# Substitutions in a minibinder against a DAC domain-containing protein

The target is a DAC domain-containing protein from Pseudomonadota.

Target sequence: MQGLRELLYSVQSKAGPDFSGVGVLVCDEPENIPIYPLRPLSVPRAHTALDDYLAEISTLSSEFHDGFHVISTQGQLLKVAQYFSPPIVSSATIDYRRRFGGRYLAALFGSALSPVSMAGIASHGFGIALFRDGIEVHFEDTA

Starting binder sequence: MSFVEIYIRSQLIFQYLMKNGVDVSPLLSFLFDLFDGEKVTRKKYNDQLELIKKNGTKEQYEFFKNLKKDIEPYFQ

Predicted starting complex, target first:
């Protein structure tokens, strides 16, 4: 999904040097995937532009990091700041020589869940990656 | 152990404790720091080890106890 790539690029750009990272799940059924609020009131606030809002919350310091946000296939923000703990995909191809973190593995495995149309991450020092069906389908180095 | 194995087994502990009604917020924070921050403290590690000792299975506790040697480079 080119829209998800463009969203993540914009979020990273707008967050600036304080950007820590962001994960996004494209899913119309957030109640049917293994996500857990990182804080008691992890609910979307009213906003005018999704990329501006996600950039704002991706630079906020907290005891709990931002985790994953969930958007619908129509681009509507459904959940924010979710810890995502998907089932393991034993068949996934993982290049152990490349440096990656927990967001990467969660997005890779979670993209195999049928309710998840696509998963994407952006993080400082890594870049942007997109995942679908348990496969990394896009990577770009933005460092 | 490999990073992937450590990640997988740690997520299974998190999911187990969550299903049993344990307050996993400190464990969640520790795992995020470990896997995305690569910097943790011995105090936080020991706190999670105790949490798992009290609330997890014996196998989960032994795994997490043995994890210390694998994550030694990430201690602050």

All structures and binding outcomes here are computed predictions, and none comes from an experiment.

## Gln11 to Ser

The predicted binding outcome for binder Gln11 to Ser is a loss against the template, meaning the best design so far, here the starting sequence. Gln11, on the first helix, hydrogen-bonds to target Tyr83 and Ser85. With serine, the binder cannot be placed reliably, perhaps because the shorter side chain fails to span those partners. Gln11 stays.

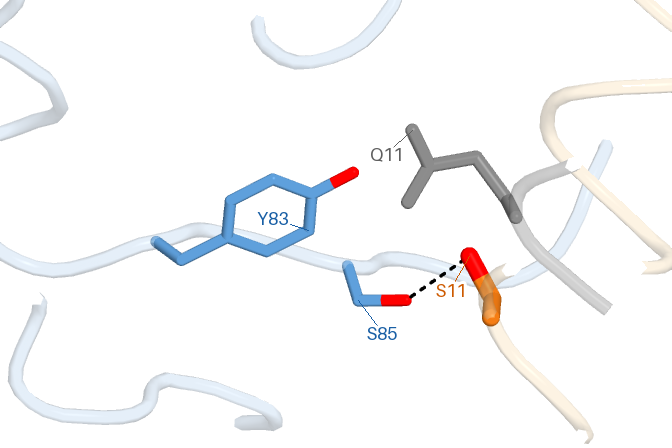
Gln11 to Ser beside target Tyr83 and Ser85, with the old side chain gray, the new one orange and target residues blue. Throughout, dashed lines are the polar contacts of just the one model drawn; the text follows the consensus of the predictions, so the two can differ.

## Leu28 to Ala and Asp36 to Glu

I'd call Leu28 to Ala with Asp36 to Glu a big winner for predicted binding. Both sit on the second helix. Ala28 gives up target Leu38 but still touches Tyr83. Glu36 keeps the hydrogen bonds to the backbone of target Gly102 and Arg103 and adds a salt bridge to Arg103, plausibly through its longer reach. Binder Gln11 also gains a hydrogen bond to the target's Phe84 backbone. Neither substitution can be credited alone, and both enter the template.

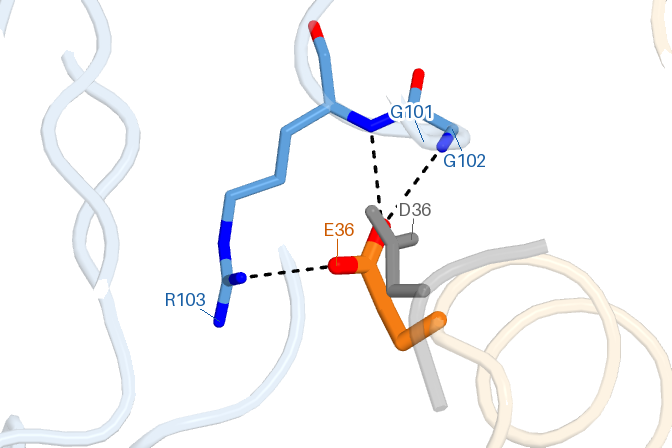
Asp36 to Glu beside target Gly101, Gly102 and Arg103.

## Tyr7 to Arg

Next to the template, the Tyr7 to Arg variant is predicted to bind far worse. On the first helix, Tyr7 lies against target Gly102, Leu105, Ala106 and Phe109 and hydrogen-bonds to the Ala106 backbone. The variant has no dependable bound arrangement. A flexible, charged side chain probably suits this largely nonpolar patch poorly, and Tyr7 is retained.

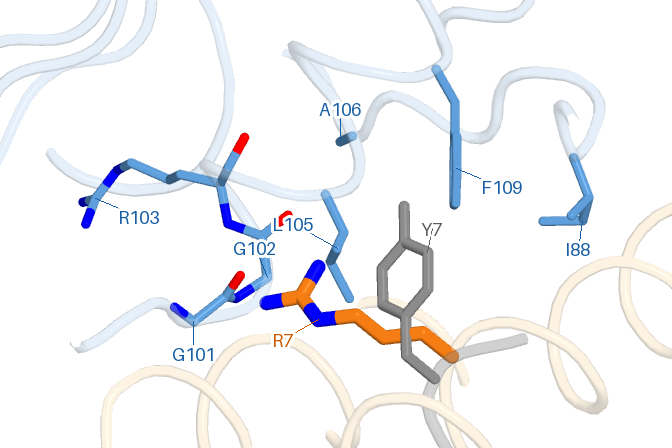
Tyr7 to Arg, overlaid on the template's pose, near target Gly102, Leu105, Ala106 and Phe109.

## Phe32 to Glu

For Phe32 to Glu, modelled affinity shows an improvement over the template. On the second helix, Phe32 rests against target Asp66, Gly67 and Tyr83. Glu32 touches target Leu38, Asp66 and Tyr83 and hydrogen-bonds to the Gly67 backbone. That bond may outweigh both the nearby negative charge of Asp66 and the loss of binder Glu36's bond to target Gly102. Glu32 is carried forward.

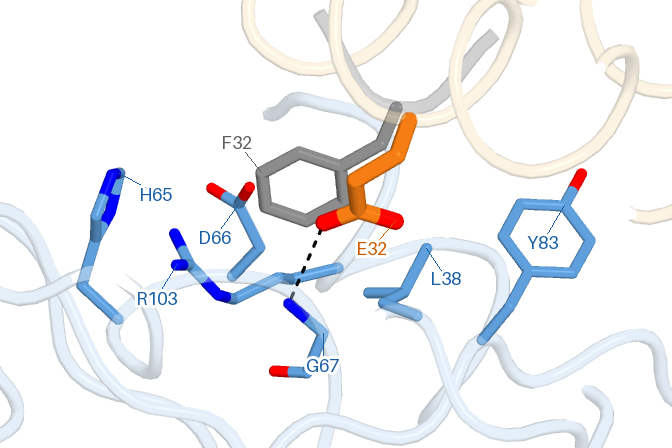
Phe32 to Glu among target Leu38, Asp66, Gly67 and Tyr83.

## Leu12 to Asp and Leu31 to Phe

Leu12 to Asp with Leu31 to Phe, set against the template, comes out far worse in computed binding. Asp12 loses leucine's contact with target Ile88, while Phe31 meets target Tyr83 as leucine does. Binder Gln11 loses its packing and its bond to the target's Phe84 backbone. Either a charge beside a nonpolar residue or crowding by the larger ring could be responsible. Neither substitution is kept.

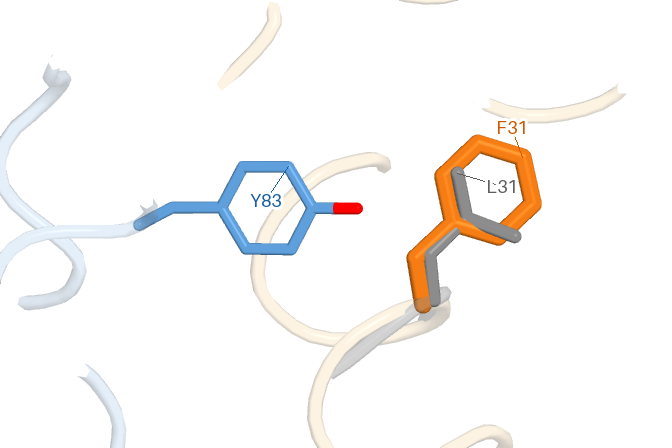
Leu31 to Phe beside target Tyr83.

## Ile8 to Leu and Gln15 to Leu

The expected result of Ile8 to Leu with Gln15 to Leu is a large loss of binding relative to the template. Ile8 contacts target Ile88, and Gln15 hydrogen-bonds to target Ser85 and to the backbone at Ser85 and Pro86. The variant's placement is uncertain. Leucine's side chain cannot make those bonds, although altered branching at position 8 may also matter. The template stands.

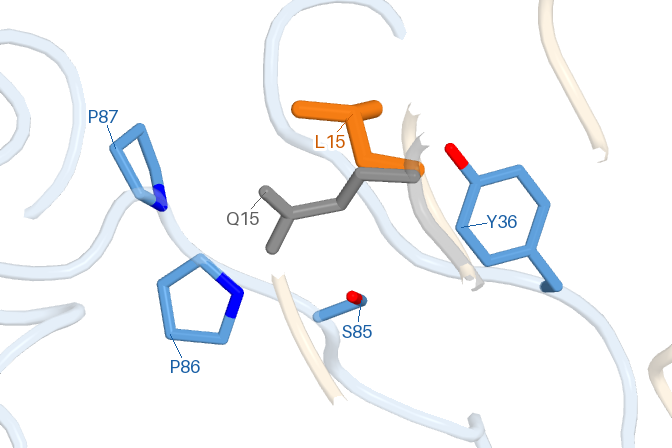
Gln15 to Leu, overlaid on the template's pose, near target Tyr36, Ser85, Pro86 and Pro87.

## Phe3 to Thr

I'd rate Phe3 to Thr a loser for predicted binding, by a wide margin. Near the start of the first helix, Phe3 covers target Phe100, Gly101, Gly102 and Leu105. Threonine only grazes Phe100, and binder Val4 loses its own contact with that ring. This surface appears to need a large hydrophobic side chain, and Phe3 stays.

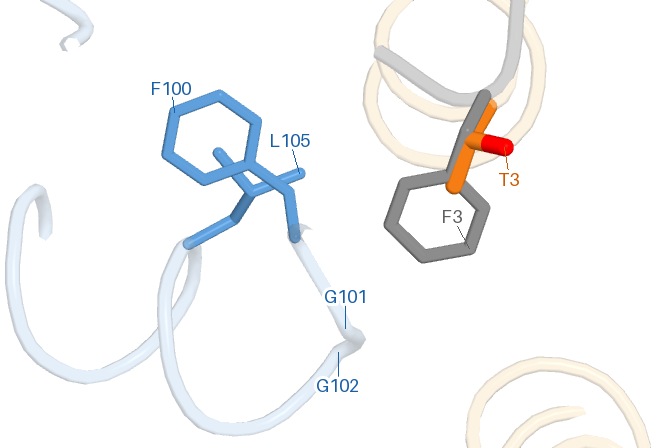
Phe3 to Thr beside target Phe100, Gly101, Gly102 and Leu105.

## Met18 to Ala and Ser29 to Val

Compared with the template, the variant with Met18 to Ala and Ser29 to Val is modelled to bind better. Ala18, on the first helix, still touches target Tyr36. On the second helix, Val29 settles against target Leu38, which serine hardly reaches, and binder Val24 picks up Tyr36. Added nonpolar packing may explain the gain, though the two contributions cannot be separated. Both substitutions join the template.

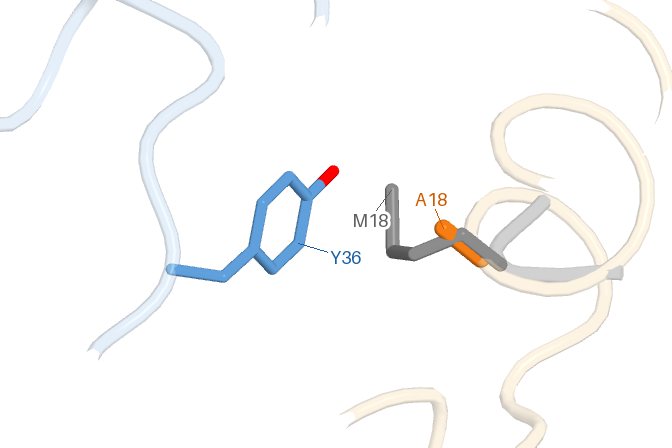
Met18 to Ala beside target Tyr36.

## Glu32 to Arg and Phe35 to Lys

With Glu32 to Arg and Phe35 to Lys, predicted affinity declines steeply from the template. Arg32 bonds to the target backbone at Glu63 instead of Gly67 and leaves Leu38. Lys35 still touches target Gly102, but the hydrogen bond between their backbones disappears, as does binder Gln11's bond to target Phe84. Positive charge near target Asp66 might look attractive, yet it seems not to repay these losses. Both substitutions are dropped.

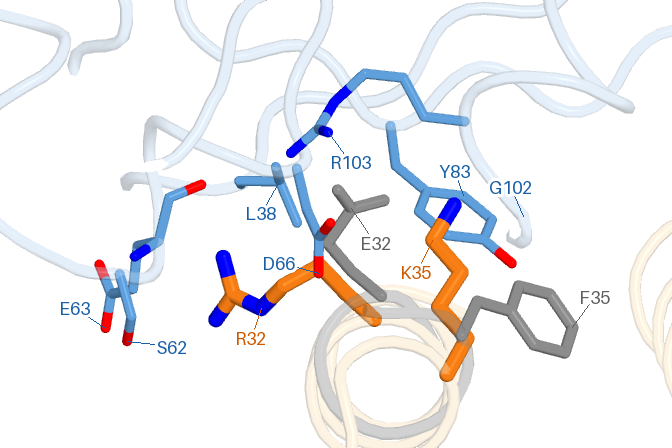
Glu32 to Arg and Phe35 to Lys among target Leu38, Glu63, Asp66, Tyr83 and Gly102.

## Phe14 to Thr and Val24 to Leu

Phe14 to Thr with Val24 to Leu, versus the template, gives far worse computed binding. Phe14, on the first helix, nestles against target Tyr36, Tyr83 and Ser85, whereas Thr14 offers only a hydrogen bond to Ser85. Leu24 preserves valine's contact with target Tyr36. Lost aromatic packing is the likelier cause, though it is not isolated here. The template is unchanged.

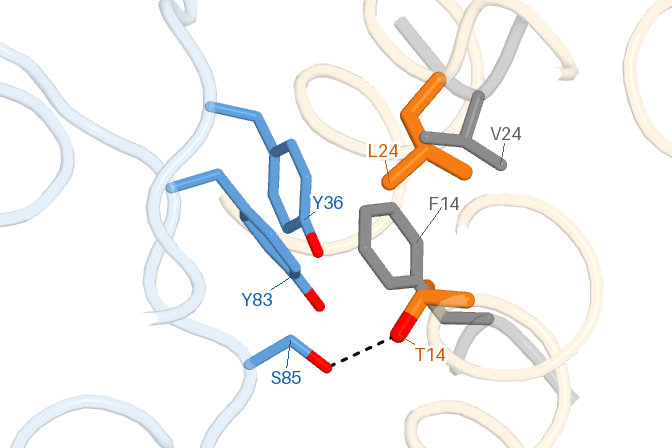
Phe14 to Thr and Val24 to Leu beside target Tyr36, Tyr83 and Ser85.

## Phe14 to Met and Asp33 to Ala

The modelled binding outcome for Phe14 to Met with Asp33 to Ala is a heavy loss against the template. Met14 reaches the same three target residues as phenylalanine, and Ala33 removes a negative charge near target Asp66, so the local contacts do not explain the result. Elsewhere, binder Gln15 loses its bonds to target Ser85 and binder Phe35 its packing against target Gly102, suggesting a shifted fit. Neither substitution is adopted.

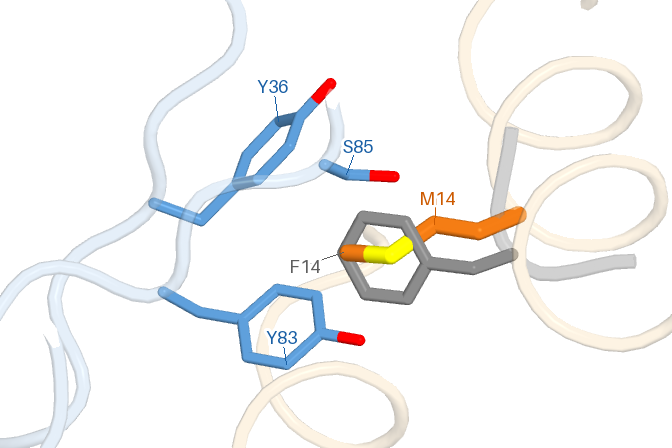
Phe14 to Met beside target Tyr36, Tyr83 and Ser85.

## Gln11 to Asn and Phe14 to Leu

I'd call Gln11 to Asn with Phe14 to Leu a major setback for predicted binding. Asn11 still hydrogen-bonds to target Tyr83 and Ser85 but misses the Phe84 backbone. Leu14 keeps both target tyrosines and loses Ser85, while binder Phe35 parts from target Gly102. The smaller side chains may preserve the chemistry without the necessary reach. Gln11 and Phe14 remain.

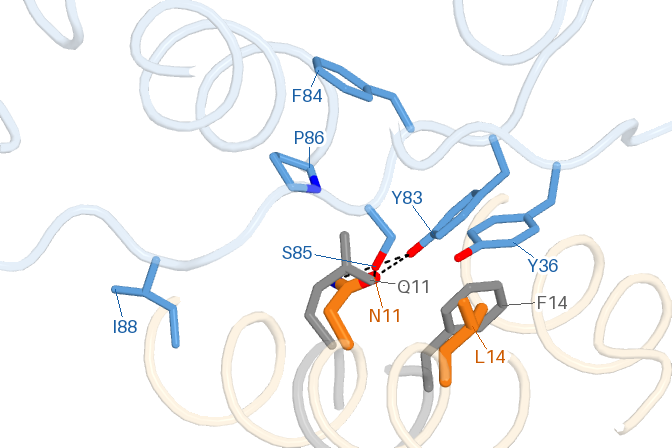
Gln11 to Asn and Phe14 to Leu near target Tyr36, Tyr83, Phe84 and Ser85.

## Ala18 to Gly

Next to the template, the Ala18 to Gly variant is expected to bind about equally well. Alanine's methyl group touches target Tyr36, whereas glycine makes no lasting contact, which suggests that this interaction contributes little. The template keeps Ala18.

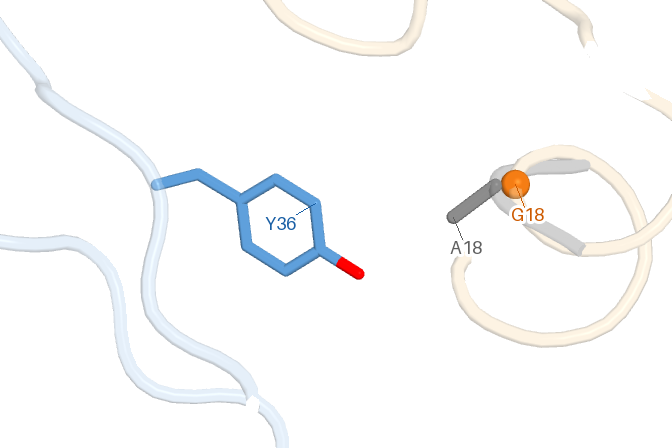
Ala18 to Gly beside target Tyr36.

## Tyr7 to Phe and Phe14 to Tyr

For Tyr7 to Phe with Phe14 to Tyr, computed affinity declines from the template. Phe7 keeps the ring's packing but lacks the hydroxyl that bonds to the target's Ala106 backbone. Tyr14 loses target Tyr36, as do binder Ala18 and Val24, although binder Ser25 gains it. Removing one hydroxyl, adding the other, or both may be costly. The variant is set aside.

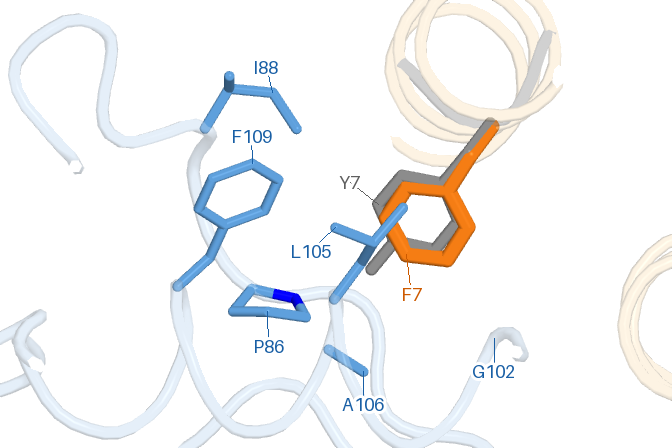
Tyr7 to Phe near target Gly102, Leu105, Ala106 and Phe109.

## Gln15 to Tyr and Glu32 to Ile

Gln15 to Tyr with Glu32 to Ile, taking the template as reference, comes out far worse in predicted binding. Tyr15 only brushes target Ser85, forfeiting glutamine's bonds to Ser85 and Pro86. Ile32 keeps the packing against target Leu38, Asp66 and Tyr83 but loses the Gly67 bond. Missing hydrogen bonds at either site could account for the drop, and the template holds.

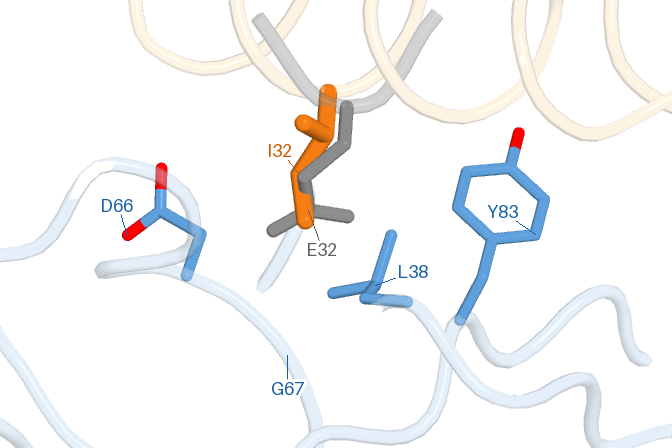
Glu32 to Ile among target Leu38, Asp66, Gly67 and Tyr83.

## Tyr7 to Leu

The predicted outcome for Tyr7 to Leu is a large loss of binding compared with the template. Of tyrosine's four target partners, leucine keeps only Leu105, and the Ala106 hydrogen bond goes. Binder Gln11 also loses its packing and its bond to target Phe84. Hydrophobicity alone seems insufficient at this position, so Tyr7 stays.

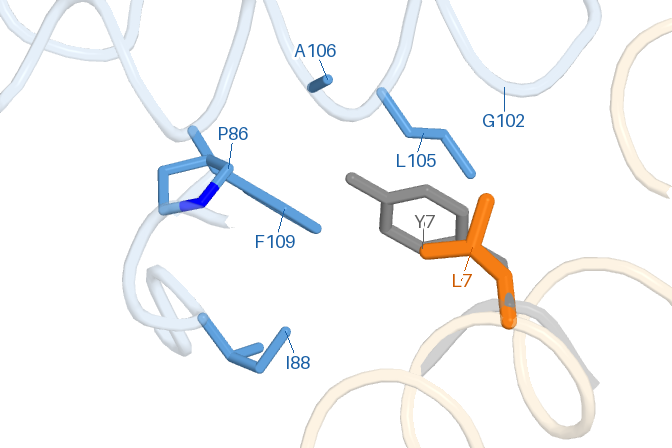
Tyr7 to Leu near target Gly102, Leu105, Ala106 and Phe109.

## The resulting design and what the predictions favor

The best design combines Met18 to Ala, Leu28 to Ala, Ser29 to Val, Phe32 to Glu and Asp36 to Glu. It is predicted to bind far better than the start, with a confidently modelled interface.

Final binder sequence: MSFVEIYIRSQLIFQYLAKNGVDVSPLAVFLEDLFEGEKVTRKKYNDQLELIKKNGTKEQYEFFKNLKKDIEPYFQ

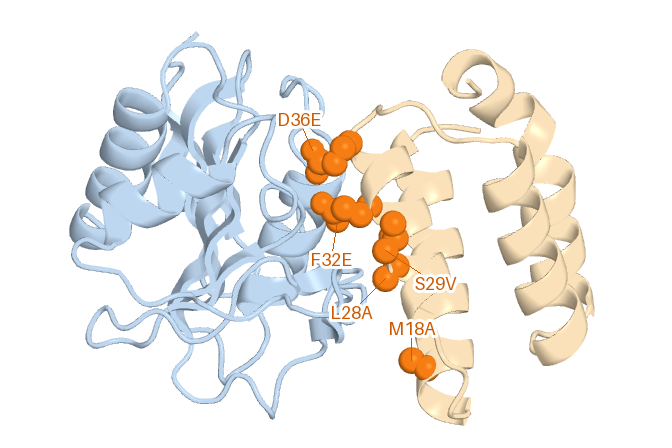
The whole final complex, with the target pale blue, the binder pale orange and side chains that differ from the start as orange spheres.

On the binder's first helix, the predictions favor three aromatic residues: Phe3 against target Phe100 and Leu105, Tyr7 along the target helix from Gly102 to Phe109, and Phe14 against target Tyr36 and Tyr83. They also favor glutamines at 11 and 15, which hydrogen-bond along target Tyr83 to Pro86, and nonpolar Ile8 and Leu12 beside target Ile88. Single substitutions support positions 3, 7 and 11, while the evidence for the others comes from pairs. Position 18 tolerates a very small residue.

On the second helix, they favor Glu32 bonding to the target's Gly67 backbone and, on paired evidence, a small Ala28, a nonpolar Val29 at target Leu38, and Glu36 reaching target Arg103. They argue against shrinking the aromatic residues, shortening the glutamines or trading them for hydrophobic groups, and introducing positive charge at position 7 or at 32 and 35 together.